# A nanobody against the Pam3 baseplate plug protein gp18

A tryptophan on a loop marked the binding site, a surface that also included strand tyrosines and a helical stretch bearing glutamates. It belonged to the target, a cyanophage baseplate Pam3 plug gp18 domain-containing protein from Gammaproteobacteria.

Target sequence: MYKIKLKSMPYQEFHFTIRDCKLRVTLRYNSIGTQWFMDVYDVKKQKVIVQGAALVVGTPILWRSPTEYYFYLTDEEQLGLDPIFMDDLDSRCVLHVGLKSEVLDEAI

Starting nanobody: QVQLVESGGGLVQPRGSLRLSCAASGFTQNFLLMSWYRQAPGKEREMVSTILNFSDFTNYSDSVKGRFTISRDNAKNTVYLHMNSLKPEDTAVYYCNARLSSGRPWGQGTQVTVSS

Predicted structure:
Amino acid sequence: MYKIKLKSMPYQEFHFTIRDCKLRVTLRYNSIGTQWFMDVYDVKKQKVIVQGAALVVGTPILWRSPTEYYFYLTDEEQLGLDPIFMDDLDSRCVLHVGLKSEVLDEAI
Amino acid sequence: QVQLVESGGGLVQPRGSLRLSCAASGFTQNFLLMSWYRQAPGKEREMVSTILNFSDFTNYSDSVKGRFTISRDNAKNTVYLHMNSLKPEDTAVYYCNARLSSGRPWGQGTQVTVSS
Repeated sequence: MYKIKLKSMPYQEFHFTIRDCKLRVTLRYNSIGTQWFMDVYDVKKQKVIVQGAALVVGTPILWRSPTEYYFYLTDEEQLGLDPIFMDDLDSRCVLHVGLKSEVLDEAI
Repeated sequence: QVQLVESGGGLVQPRGSLRLSCAASGFTQNFLLMSWYRQAPGKEREMVSTILNFSDFTNYSDSVKGRFTISRDNAKNTVYLHMNSLKPEDTAVYYCNARLSSGRPWGQGTQVTVSS
């Protein structure tokens, strides 16, 4: 898995490439619900992969989707707390991206 | 830091049964997969069984298929290895290993001895 450096900003957008997929990822903070959401767009396929995926700790995002990749959010203070403040993505919570095949290959 | 603690090893007669547990101590993220390995005297460590946390996938080595069952209890963050029809050749130290986002921790091992 690869770490993605995030900022303490209520809206942030970044691009990266994994397994020949060029992805645009948008993170959005909802101050009313105190939640972070993620949108994923595949630039090469010109296709929305997901809109409004809640950022939660400890459960892979897009794992059950037909994508080759998944996202995984960790709590580096080991409290198991989802990001509820704007600054939770600046150090305590770390977003990772990985390939499902790498996990499955370890299982066989 | 996450620690894995194996338990449930011991001395058992052939054709007996034993259940091993691998518990994550302290707060942990959910594992992506967990594996049981074993090492018999004079042999290299070998994979016994693997379970994925977020799917129905399980895998077993040929030497244990049909006799051993791996399962998990996510509420306790624990993985089990239920061993049936034990043979003397199953005698080994059993280790659990986990794939986490931040590493691959190993347990300290639990001894299983199958003797008549």

All structures and binding effects here were model predictions, and experiments might show otherwise. Numbering ran sequentially along each chain, without an antibody scheme. Every mutation was in the nanobody and was made on the current lead, initially the starting design.

## Step 1: Positions 57, 99 and 104

Phenylalanine 57 to alanine in CDR2 came with arginine 99 to tryptophan and arginine 104 to glutamate in CDR3. Phe57 had lain against target Ala107 and Ile108, and both arginines had formed salt bridges with target Glu106. The variant was a poorer predicted binder and could not be placed reliably. Charge repulsion between Glu104 and Glu106 was one possible cause, though no mutation was isolated.

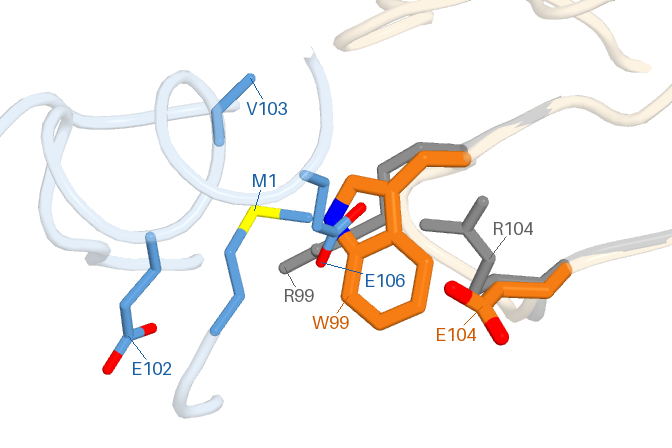
Arginine 99 to tryptophan and arginine 104 to glutamate, overlaid on the earlier pose near target Glu102, Val103 and Glu106, with old side chains gray, new ones orange and target residues blue. These views use one predicted model apiece and draw its polar contacts as dashes; the text counts only contacts that most of the models share.

## Step 2: Position 52

Leucine 52 to arginine replaced a CDR2 contact with target Ala107. This gave a far poorer predicted binder, with an uncertain pose. A long, charged side chain probably suited that small nonpolar partner badly.

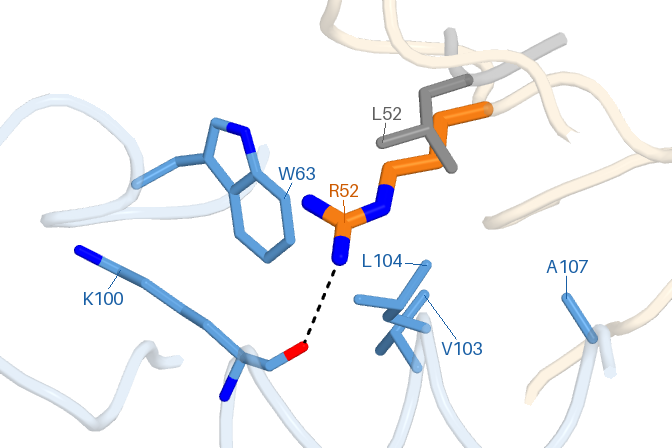
Leucine 52 to arginine near target Trp63, Val103, Leu104 and Ala107.

## Step 3: Positions 27, 33 and 55

In CDR1, phenylalanine 27 to leucine and leucine 33 to glutamate joined serine 55 to arginine in CDR2. Phe27 had grazed target Gln78, Leu33 had covered target Val103, Glu106 and Ala107, and Ser55 had no lasting contact. The result was a much poorer predicted binder with no dependable placement. An acid beside Glu106 was a plausible, untested explanation.

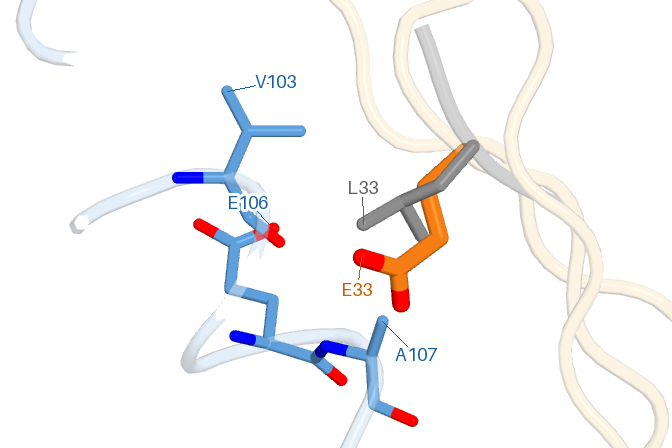
Leucine 33 to glutamate, overlaid on the earlier pose beside target Val103, Glu106 and Ala107.

## Step 4: Position 52

Leucine 52 to tyrosine put a ring where leucine had met target Ala107. It made a far poorer predicted binder, and the pose was unresolved. Together with step 2, this suggested little room for larger, more polar side chains.

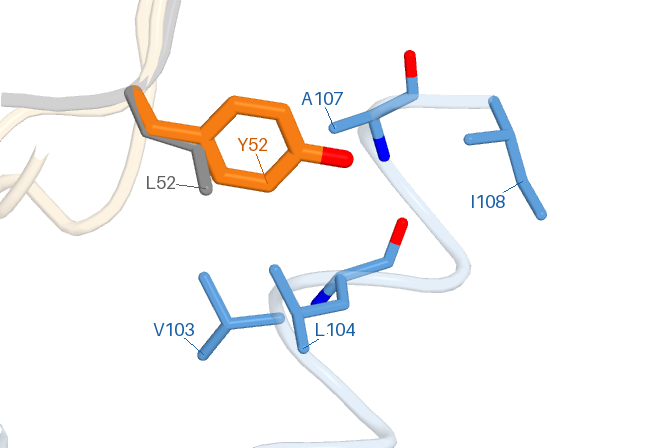
Leucine 52 to tyrosine near target Val103, Leu104, Ala107 and Ile108.

## Step 5: Position 99

Arginine 99 to phenylalanine exchanged a salt-bridge partner of target Glu106 for an aromatic residue. A better predicted binder emerged and became the current lead. Phe99 rested on target Glu102, Val103 and Glu106. The ring probably covered the valine and the glutamates' carbon stems, while the nanobody's Arg104 still paired with the Glu106 charge.

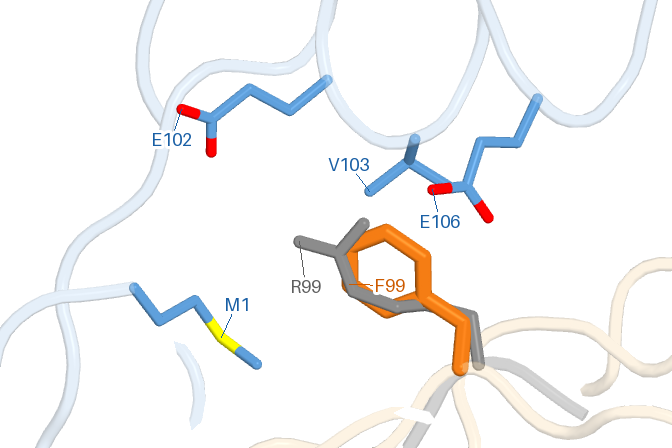
Arginine 99 to phenylalanine beside target Met1, Glu102, Val103 and Glu106.

## Step 6: Positions 54, 57 and 99

This step combined phenylalanine 54 to tryptophan, phenylalanine 57 to histidine and phenylalanine 99 to glutamine. On the target, these rings had touched Pro60 and Trp63, Ala107, and the Glu102–Glu106 stretch, respectively. The combination was a far poorer predicted binder and lacked a trustworthy pose. Crowding at 54 or added polarity at 57 or 99 could have contributed.

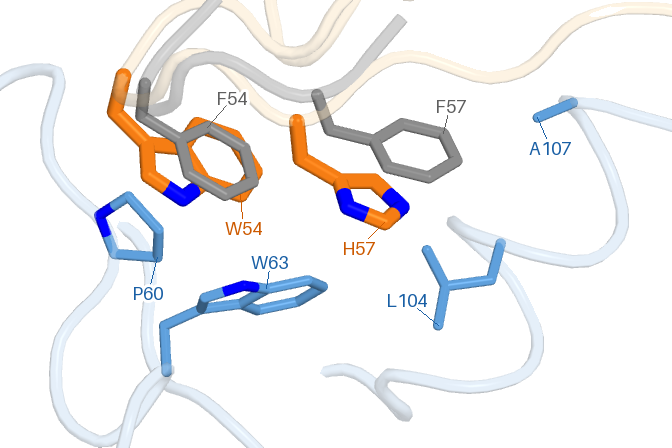
Phenylalanine 54 to tryptophan and phenylalanine 57 to histidine near target Pro60, Trp63 and Ala107.

## Step 7: Positions 33, 54 and 104

Leucine 33 to asparagine, phenylalanine 54 to aspartate and arginine 104 to proline came together. Leu33 had lain along target Val103, Glu106 and Ala107, Phe54 against target Pro60 and Trp63, and Arg104 had paired with Glu106. They produced a much poorer predicted binder of uncertain orientation. Lost hydrophobic packing and the missing charge pair were both candidate causes.

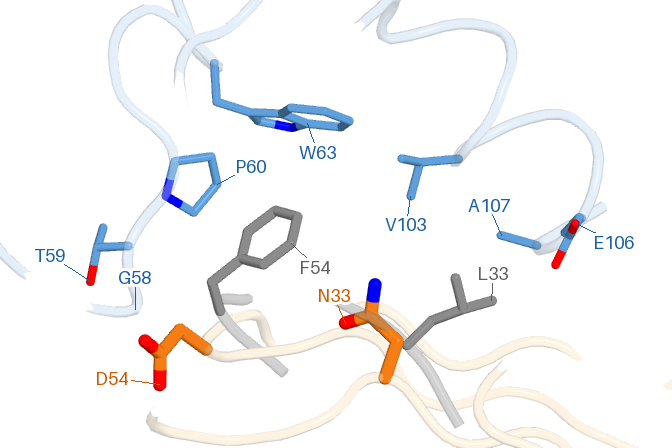
Leucine 33 to asparagine and phenylalanine 54 to aspartate, overlaid on the earlier pose near target Pro60, Trp63, Val103 and Ala107.

## Step 8: Position 31

Phenylalanine 31 to leucine altered a CDR1 residue that only brushed target Tyr72. The mutant was a far poorer predicted binder, without a credible pose. So light a contact did not explain this; the ring may have supported the loop's shape.

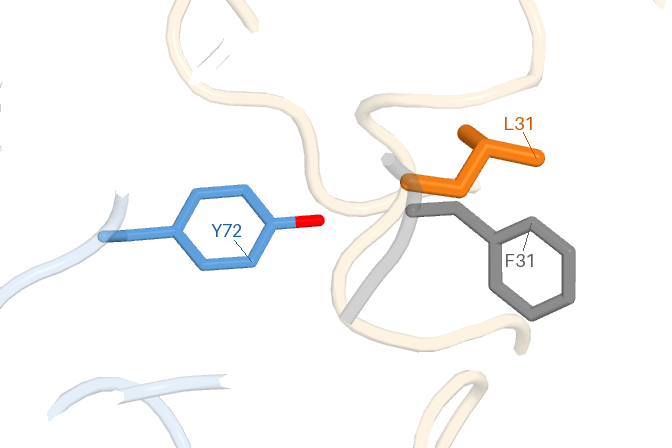
Phenylalanine 31 to leucine near target Tyr72.

## Step 9: Positions 50, 59 and 104

Threonine 50 to valine and asparagine 59 to glycine in CDR2 accompanied arginine 104 to lysine. Thr50 had touched target Ala107, Asn59 had hydrogen-bonded to that alanine's backbone, and Arg104 had bridged to target Glu106. This design was a poorer predicted binder. Val50 kept the packing and Lys104 the salt bridge, but Gly59 lost contact, making the missing hydrogen bond the likeliest cause.

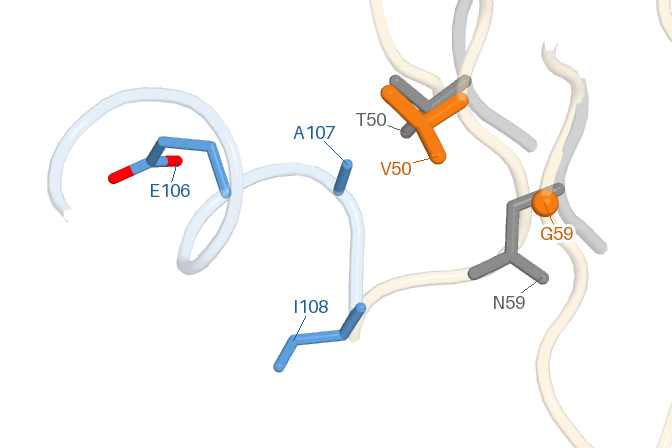
Threonine 50 to valine and asparagine 59 to glycine near target Glu106, Ala107 and Ile108.

## Step 10: Position 104

Arginine 104 to lysine was tried alone, opposite target Glu106. It was about as good a predicted binder as the current lead, which kept its arginine. Lysine preserved the salt bridge, pointing to the CDR2 mutations as the source of the decline in step 9.

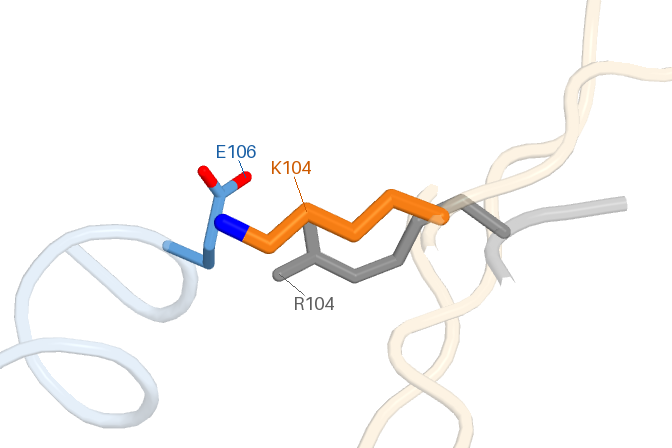
Arginine 104 to lysine beside target Glu106.

## Step 11: Position 104

Arginine 104 to leucine put a neutral side chain in place of the one paired with target Glu106. A far poorer predicted binder resulted, with no reliable pose. Since lysine had been tolerated, positive charge seemed to be what this position needed.

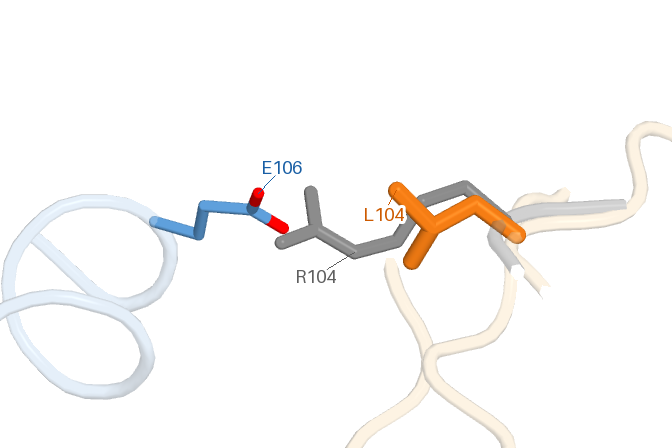
Arginine 104 to leucine, overlaid on the earlier pose beside target Glu106.

## Step 12: Position 101

Serine 101 to glycine removed a CDR3 side chain that had touched target His96. The variant was a better predicted binder and took over as the current lead. Gly101 only skimmed target Met1, but the nanobody's Phe27 gained target Val57 and Gly80. Its Asn30 traded a hydrogen bond with target Tyr72 for one to the Asp75 backbone, and Phe99 left target Val103. Glycine may have let the nanobody settle differently.

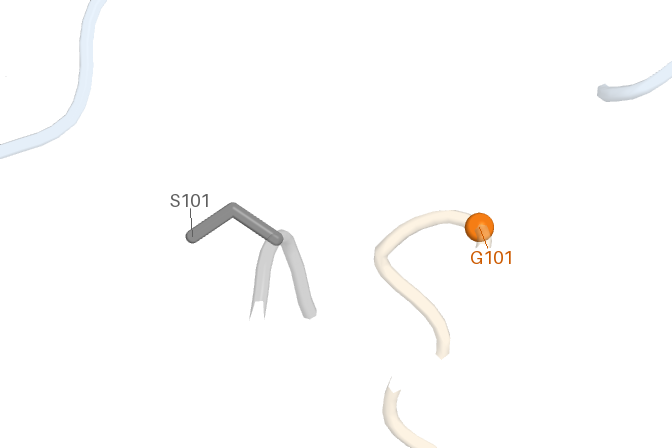
Serine 101 to glycine, with the old binder overlaid on the new pose and no target residue close enough to draw.

## Step 13: Position 32

Leucine 32 to isoleucine reshaped a CDR1 residue nestled among target Met1, Tyr70, Tyr72 and Val103. Though subtle, the mutation made a far poorer predicted binder. Ile32 lost Tyr70, and the nanobody's Phe27 lost target Val57, Gln78 and Gly80, while its Thr28 gained target Gln78 and Leu79. Branching nearer the backbone probably shifted the loop.

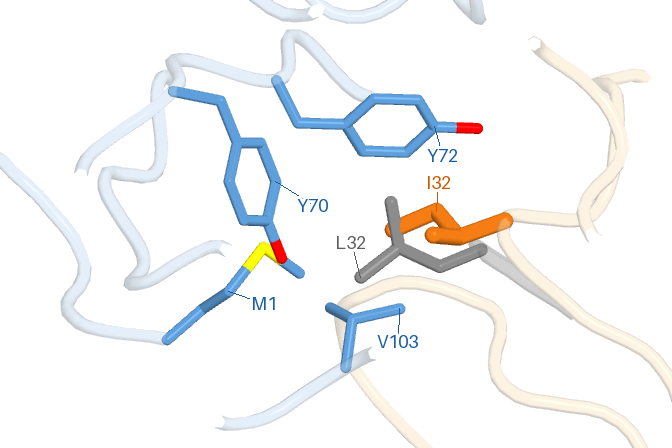
Leucine 32 to isoleucine among target Met1, Tyr70, Tyr72 and Val103.

## Step 14: Position 103

Glycine 103 to aspartate changed a CDR3 position with no stable target contact. The current lead passed to this variant, a better predicted binder. Asp103 also stayed clear of the target, and the nanobody's Leu100 lost target Thr74, so contacts did not explain the gain.

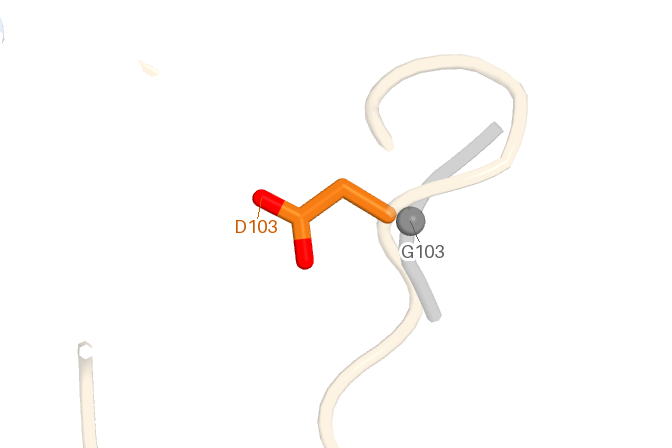
Glycine 103 to aspartate, with no target residue close enough to draw.

## Step 15: Position 29

Glutamine 29 to glycine affected a CDR1 residue whose backbone had hydrogen-bonded to target Tyr72. This was a much poorer predicted binder. Gly29 made no lasting contact, Phe27 left target Val57 and Gly80, and Asn30 switched from target Asp75 back to Tyr72. Despite new contacts with target Gln78 and Leu79, the more flexible loop apparently fitted less well.

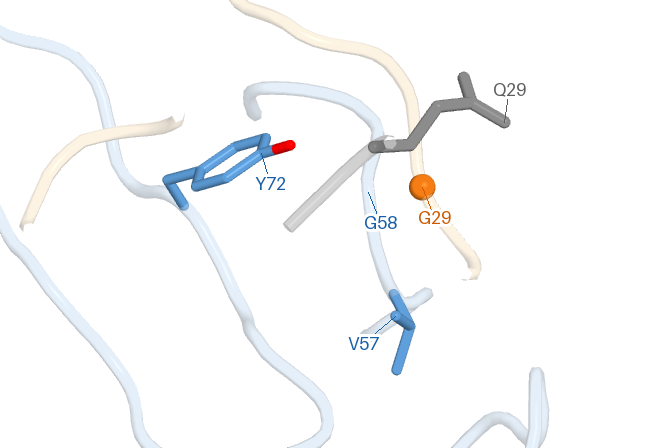
Glutamine 29 to glycine near target Val57, Gly58 and Tyr72.

## Step 16: Positions 28, 31 and 99

Threonine 28 to leucine and phenylalanine 31 to tyrosine in CDR1 joined phenylalanine 99 to tryptophan. Thr28 had no persistent contact, the Phe31 backbone had hydrogen-bonded to target Tyr72, and Phe99 by now touched only target Glu106. The combination was a better predicted binder and was kept.

Leu28 stayed off the target, Tyr31 grazed Tyr72, and Trp99 spanned target Glu102, Val103 and Glu106. The nanobody's Phe27 now bonded backbone to backbone with target Gln78, while Leu32 lost Val103. The broader ring may have helped, though no mutation was isolated. Trp99 had also appeared in step 1, suggesting that the accompanying mutations drove that decline.

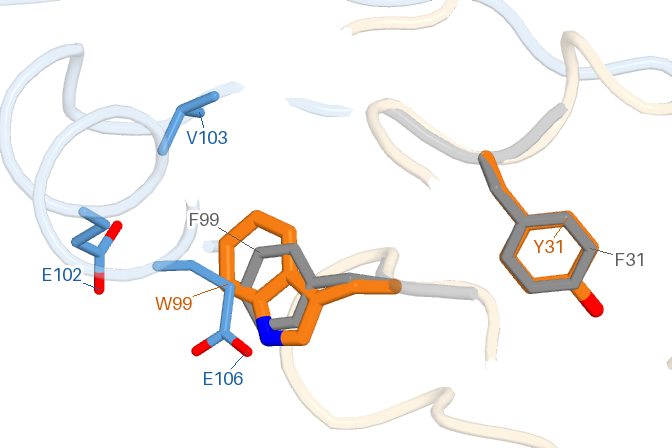
Phenylalanine 99 to tryptophan and phenylalanine 31 to tyrosine, shown with target Glu102, Val103 and Glu106.

## The resulting design

The step 16 design was the best overall, a far better predicted binder than the start, with a confidently modelled interface. It carried Leu28, Tyr31, Trp99, Gly101 and Asp103.

Final nanobody: QVQLVESGGGLVQPRGSLRLSCAASGFLQNYLLMSWYRQAPGKEREMVSTILNFSDFTNYSDSVKGRFTISRDNAKNTVYLHMNSLKPEDTAVYYCNAWLGSDRPWGQGTQVTVSS

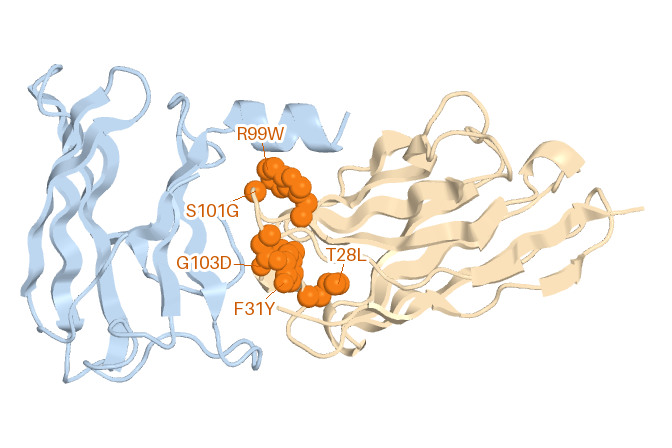
The whole final complex, with the target pale blue, the binder pale orange and side chains that differ from the start as orange spheres.

## What this target wanted

Along the target's helical stretch, the predictions favored an aromatic at nanobody position 99, over Glu102, Val103 and Glu106, and arginine or lysine at 104 to pair with Glu106. The best design also kept Leu33 and Thr50 against target Ala107, Asn59 bonded to its backbone, and Phe54 against target Pro60 and Trp63, although these were mutated only in combinations.

In CDR1, the predictions favored leucine at 32 against target Tyr70 and Tyr72, glutamine at 29 by target Gly58 and Tyr72, and an aromatic at 31. Phe27 and Asn30 extended the interface toward target Val57, Asp75, Gln78 and Gly80. In CDR3, Gly101 and Asp103 were favored, apparently for indirect reasons.

The predictions argued against losing the positive charge at 104, replacing Leu52 with larger polar residues, and placing glycine at 29, leucine at 31 or isoleucine at 32. Less certainly, they disfavored polar residues at 33 and glycine at 59.